# Editing a minibinder against a DUF4911 protein

A binding site that mixes oily and charged residues poses two chemical problems at once. The binder has to cover the nonpolar surface, and it has to offer suitable partners to the nearby charges and polar groups that it takes away from water. The site here, on a DUF4911 domain-containing protein from Desulfocapsaceae, was of this kind: a helix and neighboring strands presented hydrophobic side chains among both acids and bases.

Target sequence: MAVLKTQYLRISKDKFHYLKFILEGYDNLAILSSFDNNGVVVLRYPDGLSRELFELLESIAVDIGPGF

The starting design was a helical minibinder of 78 residues: SPELPEEFREVVKTMLEIVKEDRSEEGLGEVRFIIAAQSKAAEENPEAREKYEELLEVVRANRGNPDKIIEALEKALQ

Modelled complex:
Amino acid sequence: MAVLKTQYLRISKDKFHYLKFILEGYDNLAILSSFDNNGVVVLRYPDGLSRELFELLESIAVDIGPGF
Amino acid sequence: SPELPEEFREVVKTMLEIVKEDRSEEGLGEVRFIIAAQSKAAEENPEAREKYEELLEVVRANRGNPDKIIEALEKALQ
């Protein structure tokens, strides 16, 4: 039985749909939802896929990460 | 050139809190995400960008070793 994990992540406010599109292209590696109006999102994903998810997130951090 | 030690230090403190609370792939991965994003965001501040890039290199080289990553983050606060 797969264990689902929850990850909160802050991204640029205007990148929600971009991240959703990317995740959908990776066979819905994680399910994305909005947490607040400050760019915090919620990722839900199978425990066994943590390495794959975070490697993907790191690879696109320059595109979706919050600016100062 | 503007000094950003306060902002850099606050980001490092946040990352320390993350890894100290979660030493798993998730905590270490979140830290790599933050550093990579901040390196880009510091594009107009070469000193800060260099600090983030140096930190990212160390964290990537020690992927999966939370003690080494904590050590690197603590050193960055000195």
């Amino acid at each position: 039985m797969a264990v689902l994990k929850t990850q909160y992540l802050r991204i640029s406010k205007d990148k929600f749909h971009y991240l959703k599109f990317i995740l959908e292209g990776y066979d819905n590696l994680a399910i994305l939802s909005s947490f607040d109006n400050n760019g915090v999102v919620v990722l839900r994903y199978p425990d066994g896929l943590s390495r794959e998810l975070f490697e993907l997130l790191e690879s696109i951090a320059v595109d979706i990460g919050p600016g100062f | 050139s503007p000094e950003l030690p306060e902002e850099f230090r606050e980001v490092v403190k946040t990352m320390l809190e993350i890894v100290k609370e979660d030493r798993s792939e998730e905590g270490l991965g979140e830290v790599r995400f933050i550093i990579a994003a901040q390196s880009k965001a510091a594009e107009e501040n070469p000193e800060a960008r260099e600090k983030y890039e140096e930190l990212l290199e160390v964290v990537r080289a020690n992927r999966g070793n939370p003690d080494k990553i904590i050590e690197a983050l603590e050193k960055a606060l000195q």

In the starting complex, the binder's second helix made most of the contacts. Its F33 lay against target L9, L57, A61 and I64, while its E26 paired with target K5. Binder R32, R60 and R63 gathered around target E58.

Every structure and every verdict on binding here came from a calculation, and none was measured. Each round edited the best design so far, called the parent, and was compared with it. All edits were to the binder.

## Round 1: E30S

E30S, in the second helix, was predicted to bind far worse. The parent's glutamate had hydrogen-bonded to Q7 on a target strand, and with serine the binder could not be placed with confidence. Serine can form hydrogen bonds too, but it may have lacked the reach or the charge needed here.

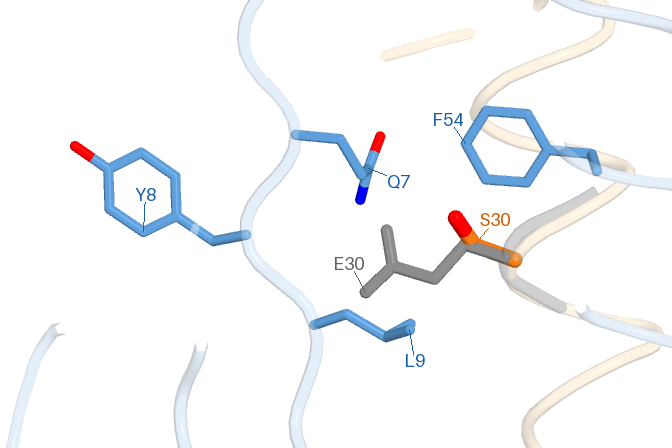
E30S laid onto the parent's pose, with the old side chain in gray, the new one in orange, and target Q7, Y8, L9 and F54 in blue. The close-ups each come from a single predicted structure, whose polar contacts are dashed; the discussion ignores those that don't recur across predictions.

## Round 2: E30G and A36I

Together, E30G and A36I greatly reduced predicted binding. Glycine gave up the hydrogen bond and only grazed target Q7 and F54. Farther along the helix, isoleucine rested against target E58 and A61, which alanine had hardly reached. Binder E26 also traded its contacts with target F54 and its hydrogen bond to S50 for contacts with Q7. Losing E30 was a plausible cause, given round 1, but the two edits were not separated.

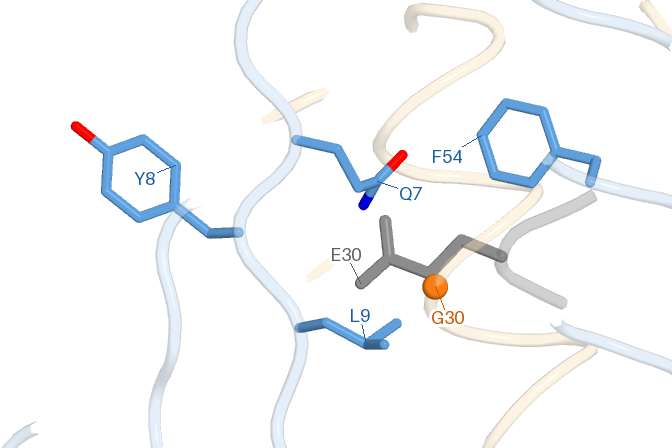
E30G beside target Q7, Y8, L9 and F54.

## Round 3: R63Q

The loop edit R63Q was strongly disfavored by the calculation. Arginine had formed a salt bridge with target E58 while sitting near the like charge of target R51. Glutamine made no lasting contact, and binder E26 lost its hydrogen bonds to target Y45 and S50. Any relief from repulsion was apparently outweighed by these losses.

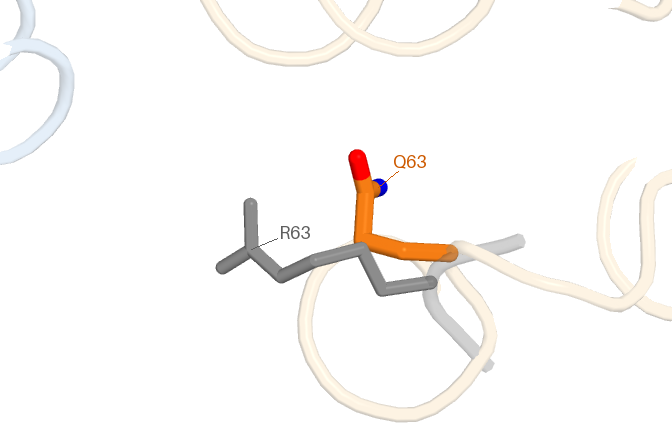
R63Q, with the parent laid onto the new pose and no target residue near enough to draw.

## Round 4: E25K

E25K was predicted to impair binding severely. In the parent, this second-helix glutamate lay against target S50 and R51; the variant had no reliable binding position. Putting a positive charge beside the target's arginine probably made that part of the interface repulsive.

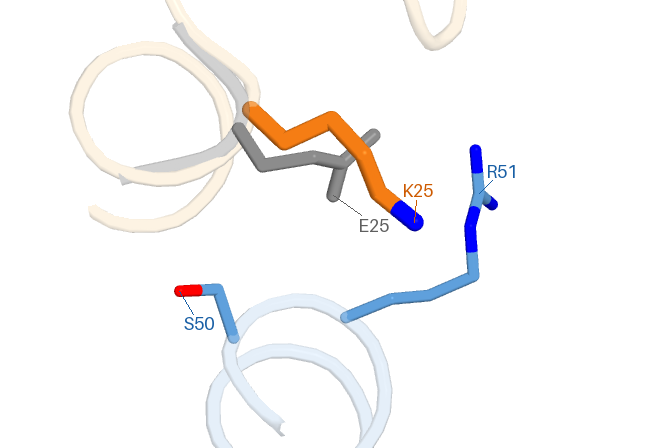
E25K laid onto the parent's pose, next to target S50 and R51.

## Round 5: A41V and L56K

The variant carrying A41V and L56K was predicted to bind much worse. Binder A41 had touched F68 at the end of the target chain, and L56, in the third helix, had just brushed target E58. Neither replacement kept a steady contact. Valine's branched side chain suits helices less well than alanine does, but this pair could not show which edit was responsible.

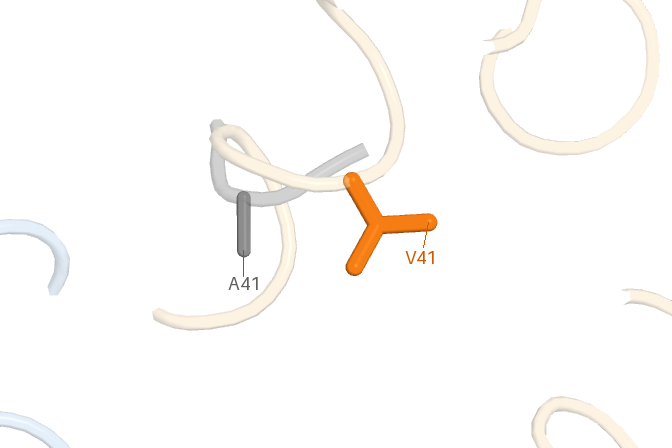
A41V, with the parent laid onto the new pose and no target residue within drawing range.

## Round 6: E30V and A37W

Combining E30V with A37W was predicted to be highly deleterious. Valine could not reproduce the hydrogen bond to target Q7, and tryptophan brought a large ring to where alanine had fitted against target A61 and G65. No convincing complex emerged. Lost polarity, crowding or both could have been the cause.

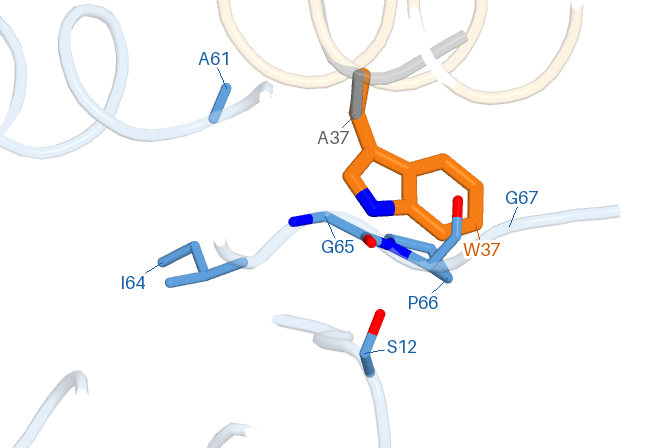
A37W laid onto the parent's pose, near target A61, I64, G65 and P66.

## Round 7: L56K

On its own, L56K sharply reduced predicted binding. A lysine near target E58 might have offered a salt bridge, yet the binder's placement became uncertain. Leucine's marginal contact did not explain so large an effect, so it may have been supporting the binder's own helices. This edit alone could also have accounted for round 5.

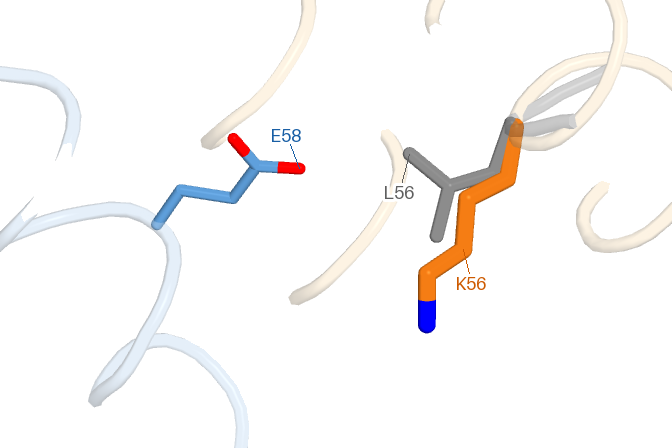
L56K near target E58.

## Round 8: A41D

A41D was predicted to bind worse. Aspartate kept alanine's contact with target F68, added one with G67 and hydrogen-bonded to the F68 backbone. These gains did not explain the result. One possibility is that partly removing a carboxylate from water cost more than the new bond returned.

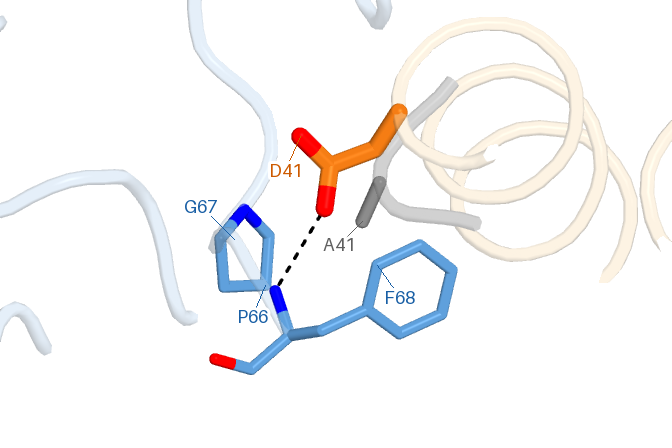
A41D alongside target P66, G67 and F68.

## Round 9: F33W

The calculation heavily disfavored F33W. Phenylalanine had occupied the hydrophobic patch formed by target L9, L57, A61 and I64, and with tryptophan there was no dependable docked arrangement. The residue was still aromatic, which suggested that the wider, fused ring was a poor fit for the space.

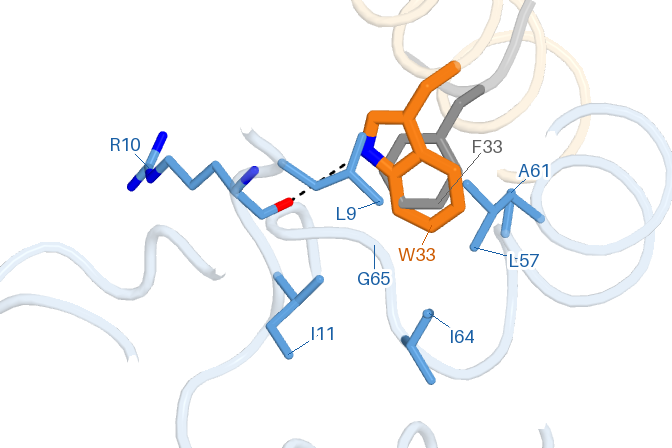
F33W among target L9, R10, L57, A61 and I64.

## Round 10: E26R and A41M

Predicted binding fell steeply with E26R and A41M. Binder E26 had made a salt bridge with target K5, hydrogen-bonded to Y45 and S50, and leaned on F54. Arginine reversed that charge, while methionine added bulk beside target F68, and the complex could no longer be modelled with confidence. The charge reversal was the likelier cause, though it was not isolated.

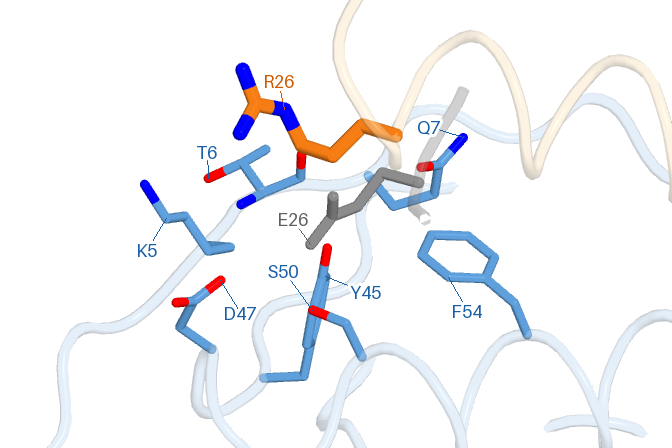
E26R with target K5, Y45, D47, S50 and F54.

## Round 11: R60F

R60F, in the third helix, was predicted to bind far worse. Arginine had formed a salt bridge with target E58, and the variant lacked a well-defined binding position. A phenyl ring offers a carboxylate neither charge nor hydrogen-bond donors, which probably made it a poor substitute.

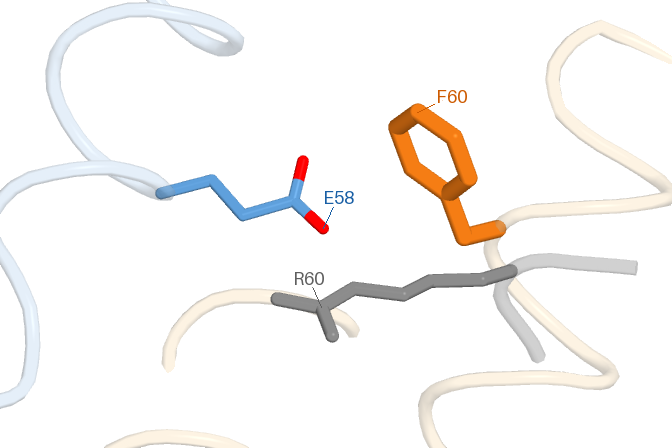
R60F beside target E58.

## Round 12: L56N

L56N was predicted to be strongly deleterious. Asparagine lost leucine's faint contact with target E58, and the salt bridge from binder R60 to E58 disappeared too. Since both a charged and a neutral polar replacement fared badly, leucine may have helped hold the third helix, and with it R60, in position.

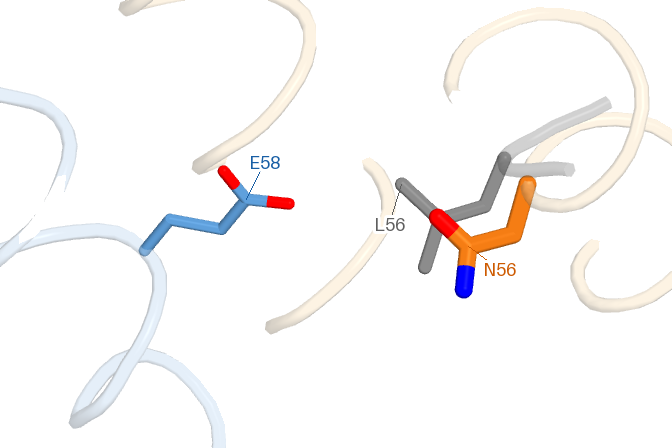
L56N near target E58.

## Round 13: E26R and A37M

Paired with A37M, E26R was predicted to impair binding greatly. The edits removed the acidic partner of target K5 and enlarged a small residue facing target A61 and G65, leaving no trustworthy model of the complex. Both E26R variants were consistent with repulsion from K5, although each carried a second edit. The starting design remained the parent.

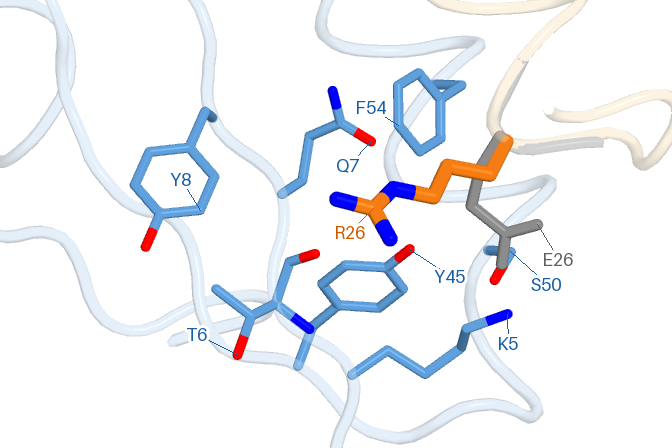
E26R laid onto the parent's pose, near target K5, Q7, Y45, S50 and F54.

## Round 14: G64D

G64D was predicted to bind better, and the variant became the parent. Neither glycine nor aspartate at this loop position made a steady contact with the target, so direct contacts did not explain the gain. The acid may have offset the positive charge around binder R63 and target R51, or restricted a flexible loop.

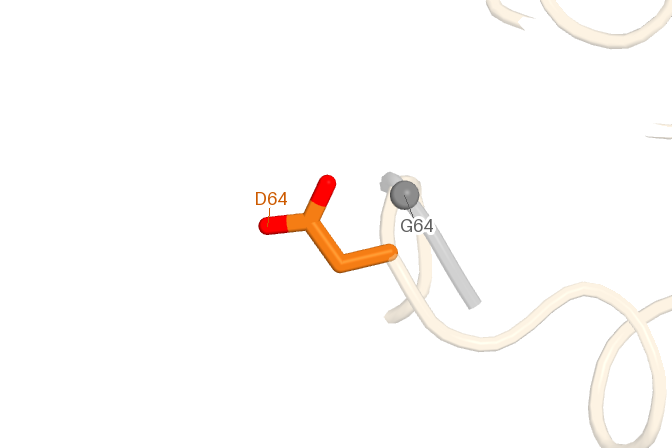
G64D, with no target residue close enough to draw.

## Round 15: E30D and R32Y

With E30D and R32Y, predicted binding was essentially unchanged. The binder shifted, and D30 formed a salt bridge with target R10 in place of the old hydrogen bond to Q7. Tyrosine exchanged arginine's salt bridge with target E58 for a hydrogen bond and also lay against target L9 and F54. Binder T14 and M15 reached target F68, while binder E25 left target S50 and R51. Gains and losses seemed to cancel, and neither edit was kept.

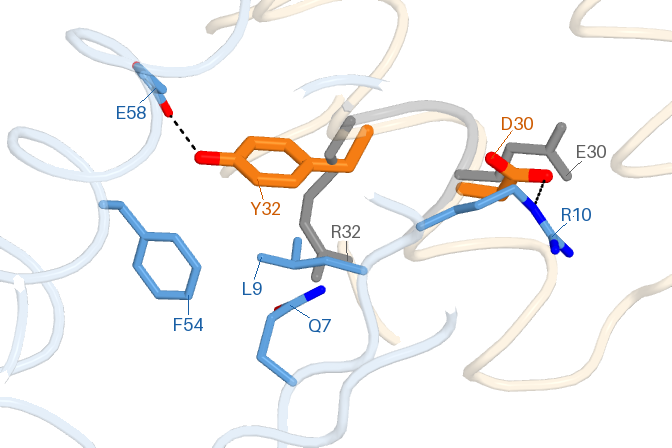
R32Y and E30D, with the parent laid onto the new pose, near target Q7, L9, R10, F54 and E58.

## Round 16: G29I

G29I was strongly disfavored by the calculation. Glycine, in the second helix, had only skimmed target F54, whereas isoleucine pressed against both F54 and Q7. The binder moved, and its E25 lost contact with target S50 and R51 and paired with K5 instead. Having no side chain at position 29 may have been what let the helix sit close.

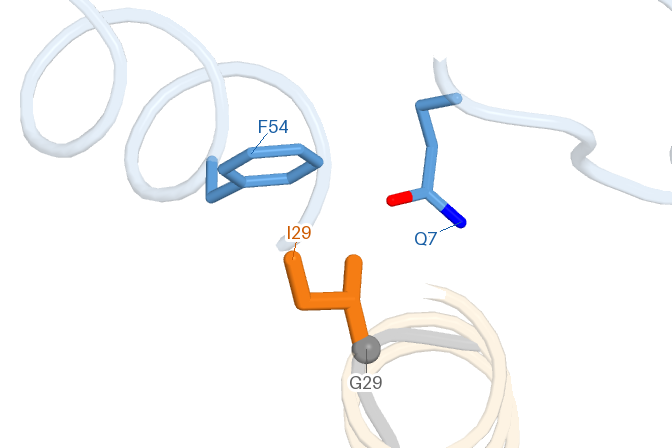
G29I, with the parent laid onto the new pose, beside target Q7 and F54.

## Round 17: R63E

R63E reduced predicted binding. In this parent, R63 touched target R51 despite their like charges and formed a salt bridge with target E55. Glutamate might have paired with R51 but found no steady partner, and binder E25 came away from target S50 and R51. As with R63Q, losing a bridge to an acid on the target helix seemed to cost more than removing the repulsion saved.

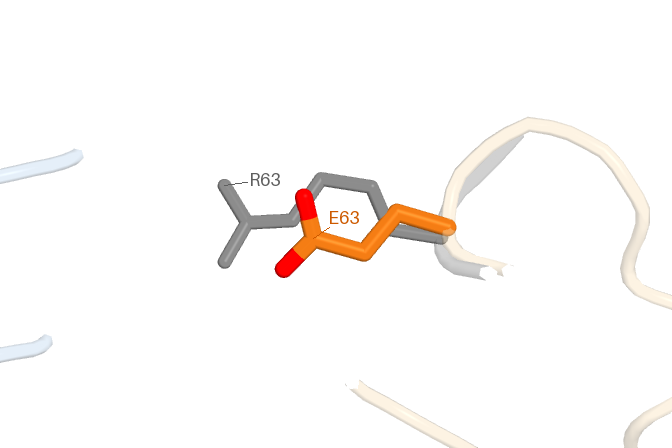
R63E, with the parent laid onto the new pose and no target residue near enough to show.

## Round 18: E26D

E26D was predicted to improve binding and was carried forward with G64D. Aspartate preserved the salt bridge to target K5, the hydrogen bond to S50 and the contact with F54. It also hydrogen-bonded to target Y45, which glutamate had not done in this parent, and no longer sat close to the negative charge of target D47. The shorter acid appeared to fit better, even though binder E30 lost its hydrogen bond to target Q7 in this model.

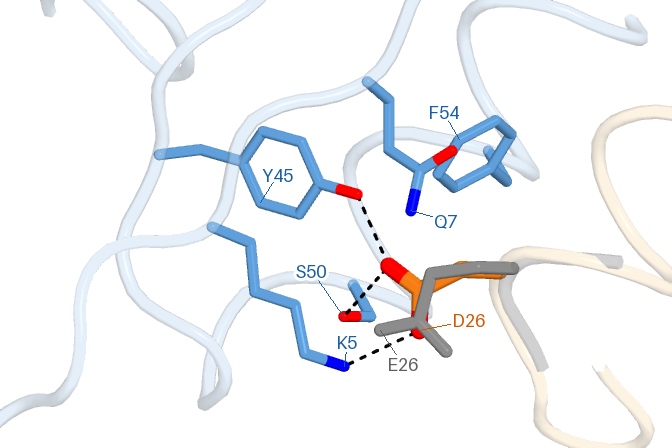
E26D among target K5, Q7, Y45, S50 and F54.

## Round 19: F33Y and S39I

The pair F33Y and S39I was predicted to be beneficial, and both edits were kept. Tyrosine still covered target L9, L57, A61 and I64, and it added a hydrogen bond to the backbone of target R10. Position 39 had no steady target contact before or after. Elsewhere, binder D64 gained a salt bridge with target R51, while binder A37 drew away from target A61 and G65. The new hydroxyl was an appealing explanation, but an indirect contribution from I39 could not be excluded.

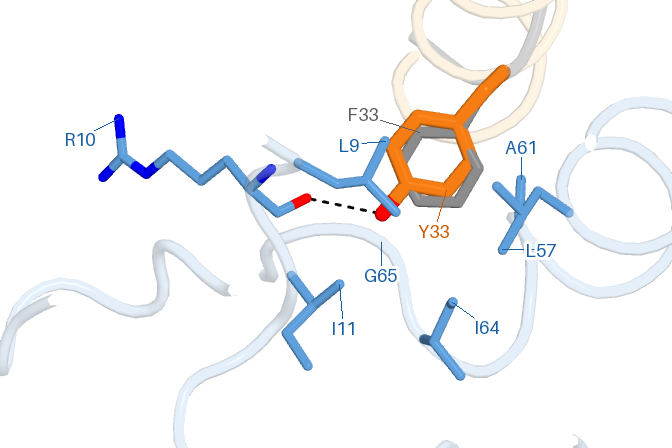
F33Y among target L9, R10, L57, A61 and I64.

## The design with E26D, F33Y, S39I and G64D

The best design overall came from round 19. It was predicted to bind far better than the starting design, and its interface was modelled with confidence.

Final sequence: SPELPEEFREVVKTMLEIVKEDRSEDGLGEVRYIIAAQIKAAEENPEAREKYEELLEVVRANRDNPDKIIEALEKALQ

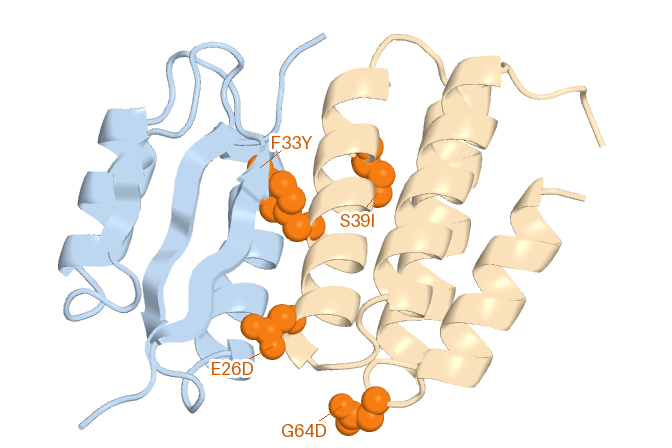
The final complex, with the target in pale blue, the binder in pale orange, and the side chains from E26D, F33Y, S39I and G64D as orange spheres.

## What this target wants from a binder

The predictions favored a helix that laid a single aromatic ring, at binder position 33, on target L9, L57, A61 and I64. Tyrosine, introduced together with I39, also reached the target's R10 backbone. At binder position 26 they favored an acid facing target K5, Y45 and S50, with aspartate ahead of glutamate.

Around these positions, the preferred charges largely complemented the target's. In the final model, binder E25 and D64 paired with target R51, and binder R32 and R60 paired with target E58. Binder K40 rested on target V62, and binder E30 again hydrogen-bonded to target Q7. Only variants with an acid at position 30 held their predicted binding, and arginine at position 63 was preferred to glutamine or glutamate despite its positive neighbor.

The calculations argued against lysine at binder position 25, isoleucine in place of G29, tryptophan at 33, aspartate at 41, polar replacements for L56 and phenylalanine at 60. Arginine at 26 and larger residues at 36 and 37 were disfavored too, though only in combination with other edits. Added contact did not reliably improve predicted binding, and the favored changes at existing contacts were small ones that kept an acid acidic and a ring nearly the same size.